# Mutating a nanobody against a DNA ligase BRCT domain

The target was the BRCT domain of DNA ligase from *Mycoplasmopsis synoviae*.

Target sequence: KKSSKLNNLNFAITGSLSISRDEFKKIILDNGGIFSNSVSKNTSYLISNSKENSTKIKKALENNIKVITEEEFHNLLKEENA

Starting nanobody: QLQLVESGGGLVQAGGSMRLSCAASGSIINYVMGWHRQAPGKQRELVAAIWDDITLYDDSVKGRFTISRDNTKNTVYLQMNSLKVEDTAVYYCARTNIVNNVKRDYWGQGTQVTVSS

Predicted structure:
């Protein structure tokens, strides 16, 4: 509703964030994005602030999914907060 | 816009070694880079992938193949040791990109690896 900047982009999350998961999911949804609990071939980005070898990071490697940090996610929005 | 160019393939005897290179036309930093292979009549399959210092290998090549990268040359390598006839395939380098919110898988042209008995 706030924007369409993330339209059609599918996000998964692993590890700790600077805000709660629910708050982060809301940002994704408010900007037209999709949140998924697991990584699949449909995933656009996996958000992780850590370079730890997690199950979701392994799945991202398996499916050739780009891993980005919280900072890089916010760069996708570039615009003012929604 | 992104180009991936594989090189280093050829003919090798079983038990031998070979090193493949994948040169990218842009930065590989923070991308998952992968090596895949396709044998005649078979589906393309993941061989190895790397992101930062994290690596993943298919069970069939674990202990024999090593993926690595050189960020200053935007190049990913696959060191293949103890090669077997079943490793014969076209090897492809791969990366995903997102352009205008559309996910695109980028593949190189492939390089043939033939392992003779």
């Amino acid at each position: 509703k706030k924007s369409s900047k993330l339209n059609n982009l599918n996000f998964a999350i692993t590890g700790s964030l600077s805000i709660s998961r629910d708050e982060f999911k809301k940002i994704i949804l408010d900007n037209g994005g999709i949140f998924s609990n697991s990584v699949s071939k449909n995933t656009s980005y996996l958000i992780s602030n850590s370079k730890e070898n997690s199950t979701k990071i392994k799945k991202a490697l398996e499916n050739n999914i780009k891993v980005i940090t919280e900072e890089e996610f916010h760069n996708l929005l570039k615009e003012e907060n929604a | 816009q992104l180009q991936l160019v594989e090189s280093g393939g050829g003919l090798v005897q079983a038990g031998g070694s070979m090193r493949l290179s994948c040169a990218a036309s842009g930065s590989i930093i923070n991308y998952v880079m992968g090596w895949h292979r396709q044998a005649p009549g078979k589906q393309r399959e993941l061989v190895a992938a790397i992101w930062d210092d994290i690596t993943l290998y298919d069970d069939s090549v674990k202990g024999r193949f090593t993926i690595s990268r050189d960020n200053t040359k935007n190049t990913v390598y696959l060191q293949m040791n103890s090669l077997k006839v079943e490793d014969t395939a076209v090897y492809y380098c791969a990366r995903t990109n997102i352009v205008n919110n559309v996910k695109r898988d980028y593949w190189g042209q492939g390089t043939q690896v033939t392992v003779s008995s």

The site spanned a target helix carrying Ile57 and Leu61, the following loop from Asn64 to Val67, strand residues Leu9 and Tyr45, and nearby lysine-rich loops. Numbering runs sequentially along each chain, without an antibody scheme.

All structures and changes in binding described here were computed, not measured. Each mutant was built from, and compared with, the best design so far, called the parent.

## L56K/K103Q

Binder Leu56, in CDR2, lay against target Leu61 and Glu62, while Lys103, in CDR3, hydrogen-bonded to the target backbone at Lys41 and Thr43. The mutant's predicted affinity sank far below the parent's. No reliable complex emerged; a charge beside a hydrophobic patch, lost hydrogen bonds, or both could have been responsible.

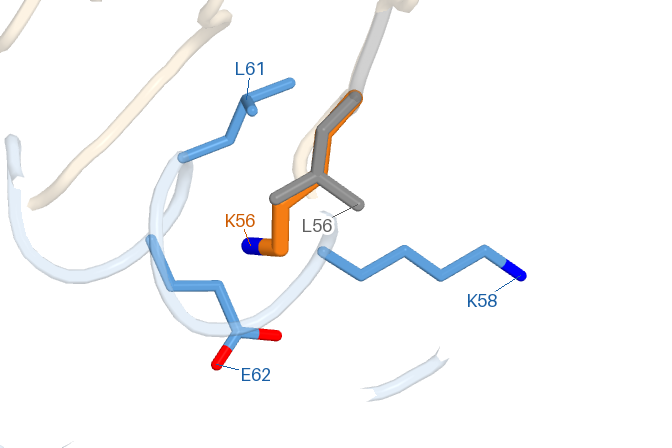
L56K overlaid on the parent's pose near target Lys58, Leu61 and Glu62, with the old side chain gray, the new one orange and target residues blue. Here and below, any dashes link polar atoms that lie close in one sampled model; only those that persist from model to model count as bonds in the text.

## A49K/A94S

Binder Ala49, in CDR2, touched target Leu61, and Ala94, in CDR3, only grazed target Asn64. With both mutations, recognition was predicted to deteriorate sharply. The nanobody could not be placed with confidence, perhaps because lysine was too long to fit against the leucine.

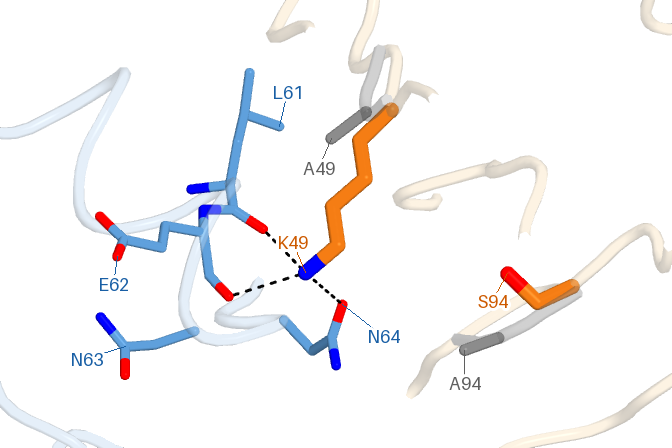
A49K/A94S beside target Leu61, Glu62, Asn63 and Asn64.

## W51F/K103Q

Binder Trp51, in CDR2, contacted target Lys51, Ile57, Leu61 and Val67, and binder Lys103 held the target backbone. Modelled binding was severely impaired, leaving no dependable pose. K103Q had now appeared in two poor mutants, which made it a suspect without isolating it.

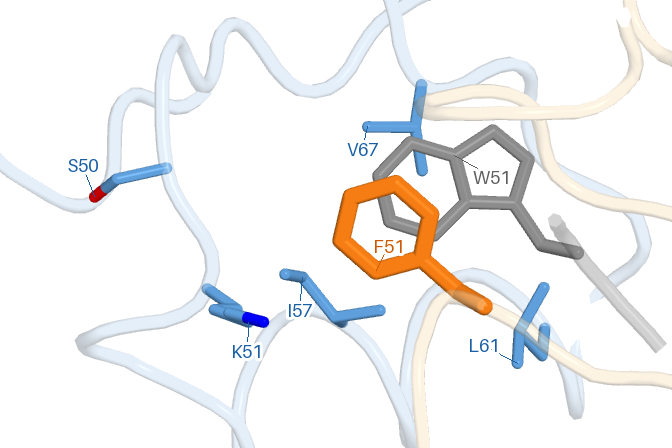
W51F among target Lys51, Ile57, Leu61 and Val67.

## A49W/L56Y

Binder Ala49 and Leu56 both met target Leu61, with Leu56 also reaching target Glu62. The pair produced much weaker predicted binding. The pose was uncertain, but two aromatic rings may have crowded the helix.

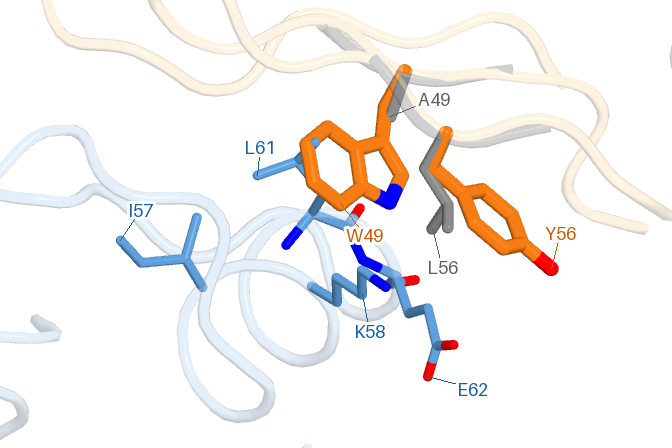
A49W/L56Y overlaid on the parent's pose near target Ile57, Lys58, Leu61 and Glu62.

## A49L/I98M

Binder Ala49 faced target Leu61, while Ile98, in CDR3, rested on target Ser44 and Tyr45. Computed affinity was far lower than the parent's, with no convincing arrangement. Both replacements were hydrophobic, so size or shape was the likelier problem.

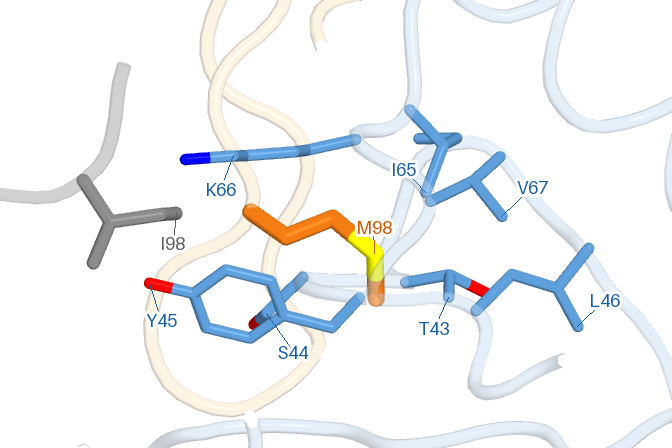
I98M overlaid on the parent's pose near target Ser44, Tyr45 and Lys66.

## A49V/I54W

In the binder's CDR2, Ala49 touched target Leu61 and Ile54 touched target Asn53. Predicted affinity fell far below the parent's, and no trustworthy pose remained. All four enlargements of Ala49 had fared badly, suggesting limited room, although each came with another mutation.

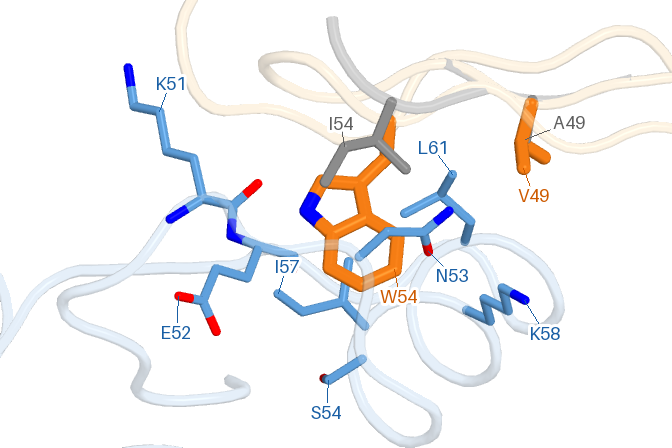
A49V/I54W overlaid on the parent's pose near target Asn53, Ile57 and Leu61.

## D52R/I98L

Binder Asp52, in CDR2, formed a salt bridge with target Lys51, and binder Ile98 contacted target Ser44 and Tyr45. Recognition was expected to continue essentially unaltered, so the parent stayed.

Leu98 kept both contacts, while Arg52 paired with target Glu72 instead. The binder gained contacts at target Lys66 and Val67 but lost some at Leu61 and Glu62, plausibly an even trade.

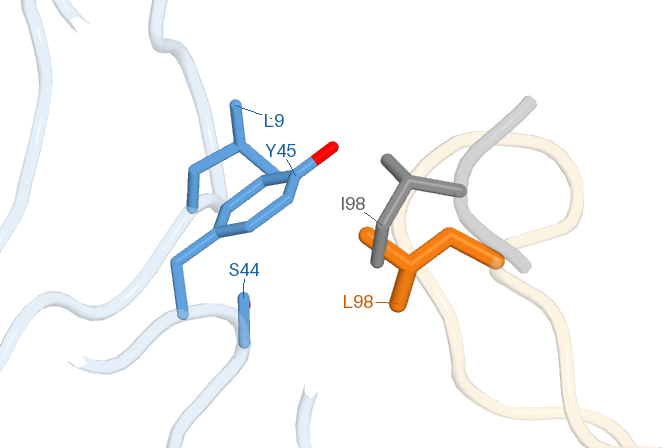
I98L beside target Leu9, Ser44 and Tyr45.

## I98V/N100Y

In the binder's CDR3, Ile98 lay on target Ser44 and Tyr45, whereas Asn100 had no lasting contact. Predicted binding was greatly impaired. Without a reliable complex, contacts could not explain the loss.

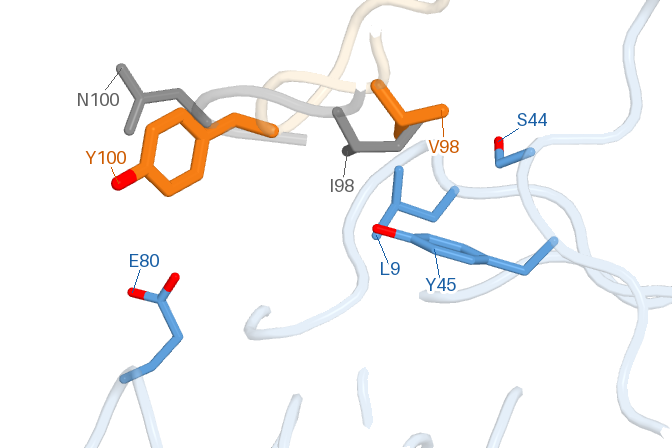
I98V/N100Y with target Leu9, Ser44, Tyr45 and Glu80.

## I28V/I29S/N97D/I98V

Binder Ile28 and Ile29, in CDR1, and Asn97, in CDR3, made no persistent contacts; Ile98 met target Ser44 and Tyr45. Together the mutations produced tighter predicted binding, and this mutant became the parent.

Asp97 formed a salt bridge with target Lys66, Val98 retained target Tyr45, and Val28 and Ser29 stayed unengaged. Binder Thr96 also gained contact with that lysine. The charge pair was a plausible cause, though not isolated. Valine was evidently acceptable at position 98, casting suspicion on N100Y in the previous mutant.

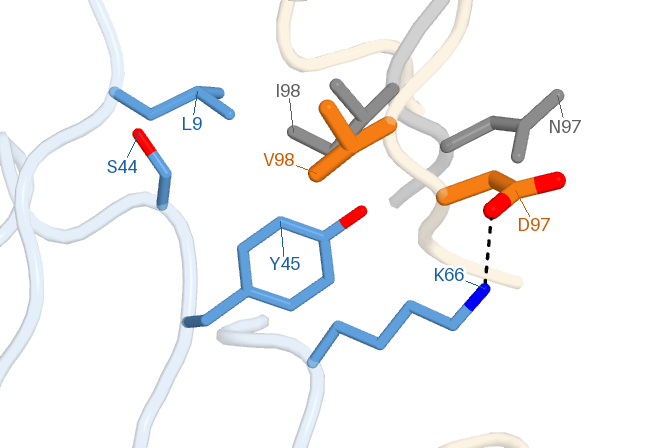
N97D/I98V with target Leu9, Ser44, Tyr45 and Lys66.

## D52V/D105Q

Binder Asp52 paired with target Lys51, and Asp105, in CDR3, hydrogen-bonded to target Asn64. Computed affinity was higher than the parent's, and both mutations were carried forward.

Val52 and Gln105 rested against the same partners without those polar bonds. Binder Val98 added target Lys66, and binder Lys103 exchanged target Asn63 for Thr43 and Ser44. Exposed salt bridges often contribute little, and better seating of CDR3 may have outweighed this one.

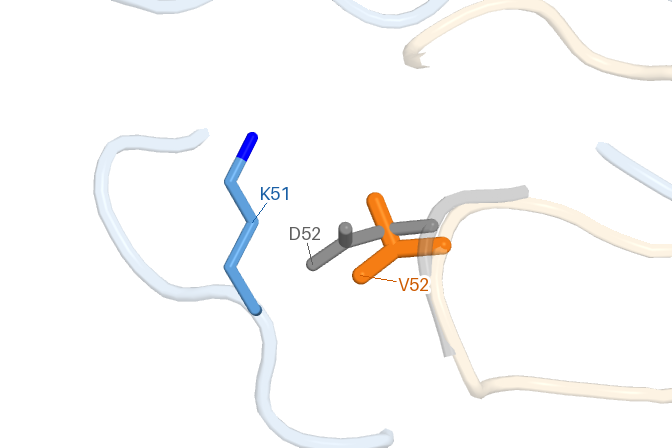
D52V beside target Lys51.

## V52D/V98I

These mutations restored two starting residues. Binder Val52 had touched target Lys51, and binder Val98 had touched target Tyr45 and Lys66. Predicted affinity dropped far below the parent's.

Asp52 regained its salt bridge and Ile98 met target Ser44 and Tyr45, but binder positions 96 and 98 both lost target Lys66. Binder Lys62 also approached the like-charged target Lys58. The larger isoleucine may have shifted CDR3, though its effect was not isolated.

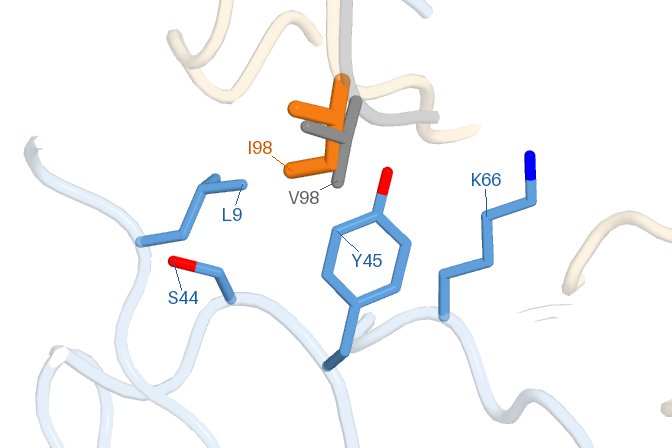
V98I among target Leu9, Ser44, Tyr45 and Lys66.

## W51Y/T96A

Binder Trp51 spanned target Lys51, Ile57, Leu61 and Val67, while Thr96, in CDR3, lay along target Asn64, Ile65 and Lys66. Recognition was predicted to improve, making this mutant the parent.

Tyr51 kept only target Leu61 and Val67, and Ala96 only target Asn64. The contacts did not explain the gain, though smaller side chains might have eased the fit.

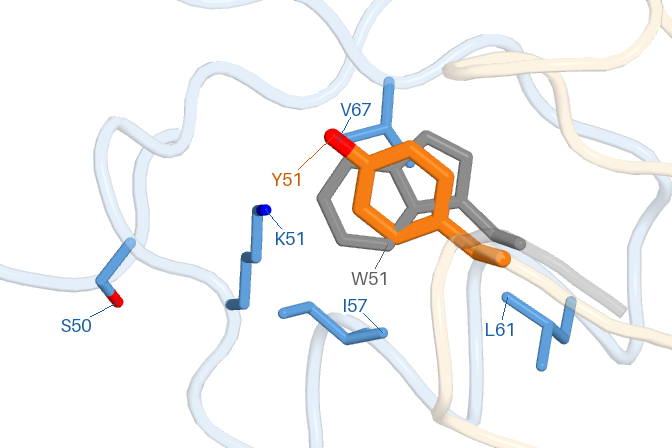
W51Y among target Lys51, Ile57, Leu61 and Val67.

## Y31W/T55D

Binder Tyr31, in CDR1, leaned on target Lys66, and Thr55, in CDR2, hydrogen-bonded through its backbone to target Lys58. Modelled binding was preserved, and neither mutation was kept.

Both interactions survived, and binder His36 added a hydrogen bond to target Asn64. Either ring could presumably cover the lysine, and a backbone bond depends little on the side chain.

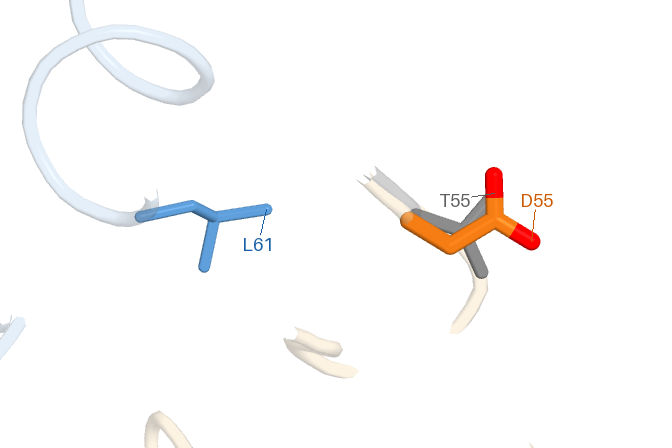
T55D near target Leu61.

## V52E/K103Y

Binder Val52 touched target Lys51, while binder Lys103 bonded to the backbone of target Lys41 and Thr43 and lay against Ser44. The pair produced much weaker predicted binding.

Glu52 made a salt bridge with target Lys51, but Tyr103 bonded to the backbone of target Asn64 in place of its former partners. Binder Thr55 and Gln105 also lost contacts. Losing the lysine's anchoring was a likely cause, consistent with both K103Q mutants.

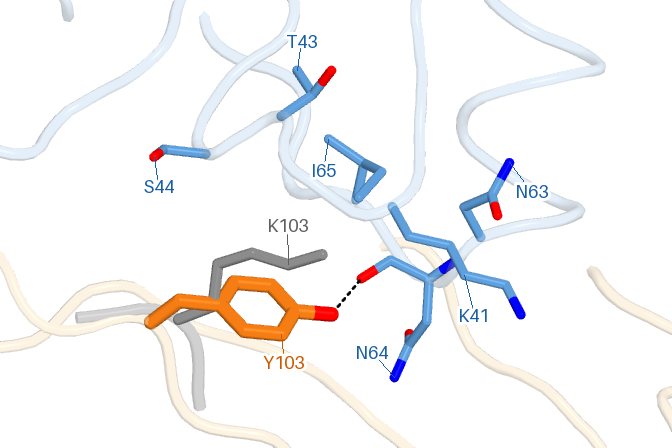
K103Y with target Lys41, Thr43, Ser44 and Asn64.

## I50D/N101E

Binder Ile50, in CDR2, just brushed target Leu61. Asn101, in CDR3, hydrogen-bonded to the backbone of target Lys5 and Asn7 and touched Leu9. Computed affinity was far lower, with no credible pose. Glutamate lacks asparagine's side-chain hydrogen-bond donor, and aspartate may have unsettled CDR2; either could have mattered.

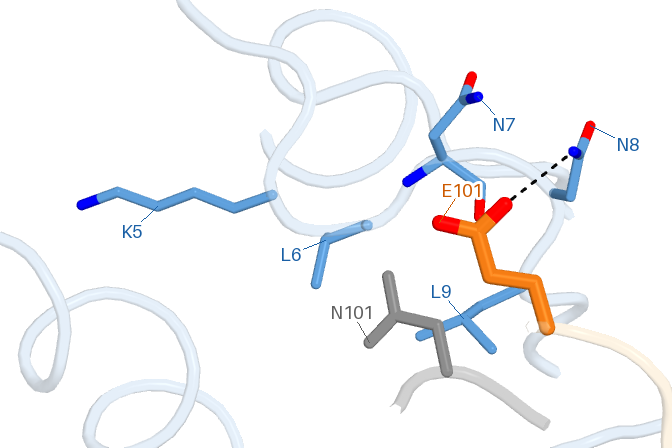
N101E beside target Lys5 through Leu9.

## V52D/Q105V

Binder Val52 and Gln105 rested on target Lys51 and Asn64, respectively. Predicted affinity stayed about level, and the parent was retained.

Asp52 recovered its salt bridge and Val105 still touched target Asn64, while a few contacts elsewhere slipped. Aspartate thus seemed tolerable, pointing toward V98I in the earlier double reversion, unless Q105V compensated here.

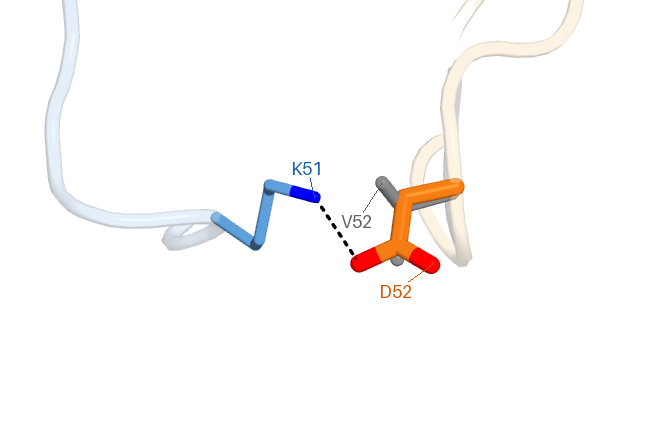
V52D beside target Lys51.

## The final design

The best design was the W51Y/T96A mutant, carrying I28V/I29S/W51Y/D52V/T96A/N97D/I98V/D105Q in all. Its predicted binding was far better than the starting nanobody's, with a confidently modelled interface.

Final sequence: QLQLVESGGGLVQAGGSMRLSCAASGSVSNYVMGWHRQAPGKQRELVAAIYVDITLYDDSVKGRFTISRDNTKNTVYLQMNSLKVEDTAVYYCARADVVNNVKRQYWGQGTQVTVSS

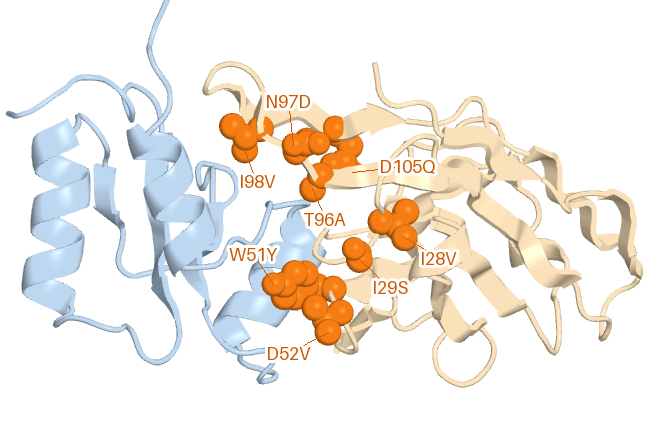
The final complex, with the target pale blue, the binder pale orange and side chains that differ from the start as orange spheres.

## What this target wants from a binder

Because mutations always came in groups, preferences at single positions remain inferences. Around target Leu61, the predictions favored closely fitted nonpolar contacts from binder Val32, a small Ala49, an aromatic Tyr51 and Leu56. Around target Asn64, Lys66 and Tyr45, they favored a binder with an aromatic ring at 31, a small residue at 96, an acid at 97 and a compact valine at 98. Binder Asn101 and Lys103 supplied hydrogen-bond donors to the target backbone, while positions 52, 55 and 105 accepted some variety.

The predictions argued against enlarging binder Ala49, putting charge or bulk at 56, or replacing Asn101 or Lys103. They also gave little reason to pursue every target lysine with an acid: a salt bridge to Lys66 accompanied a gain, whereas one to Lys51 was dispensable.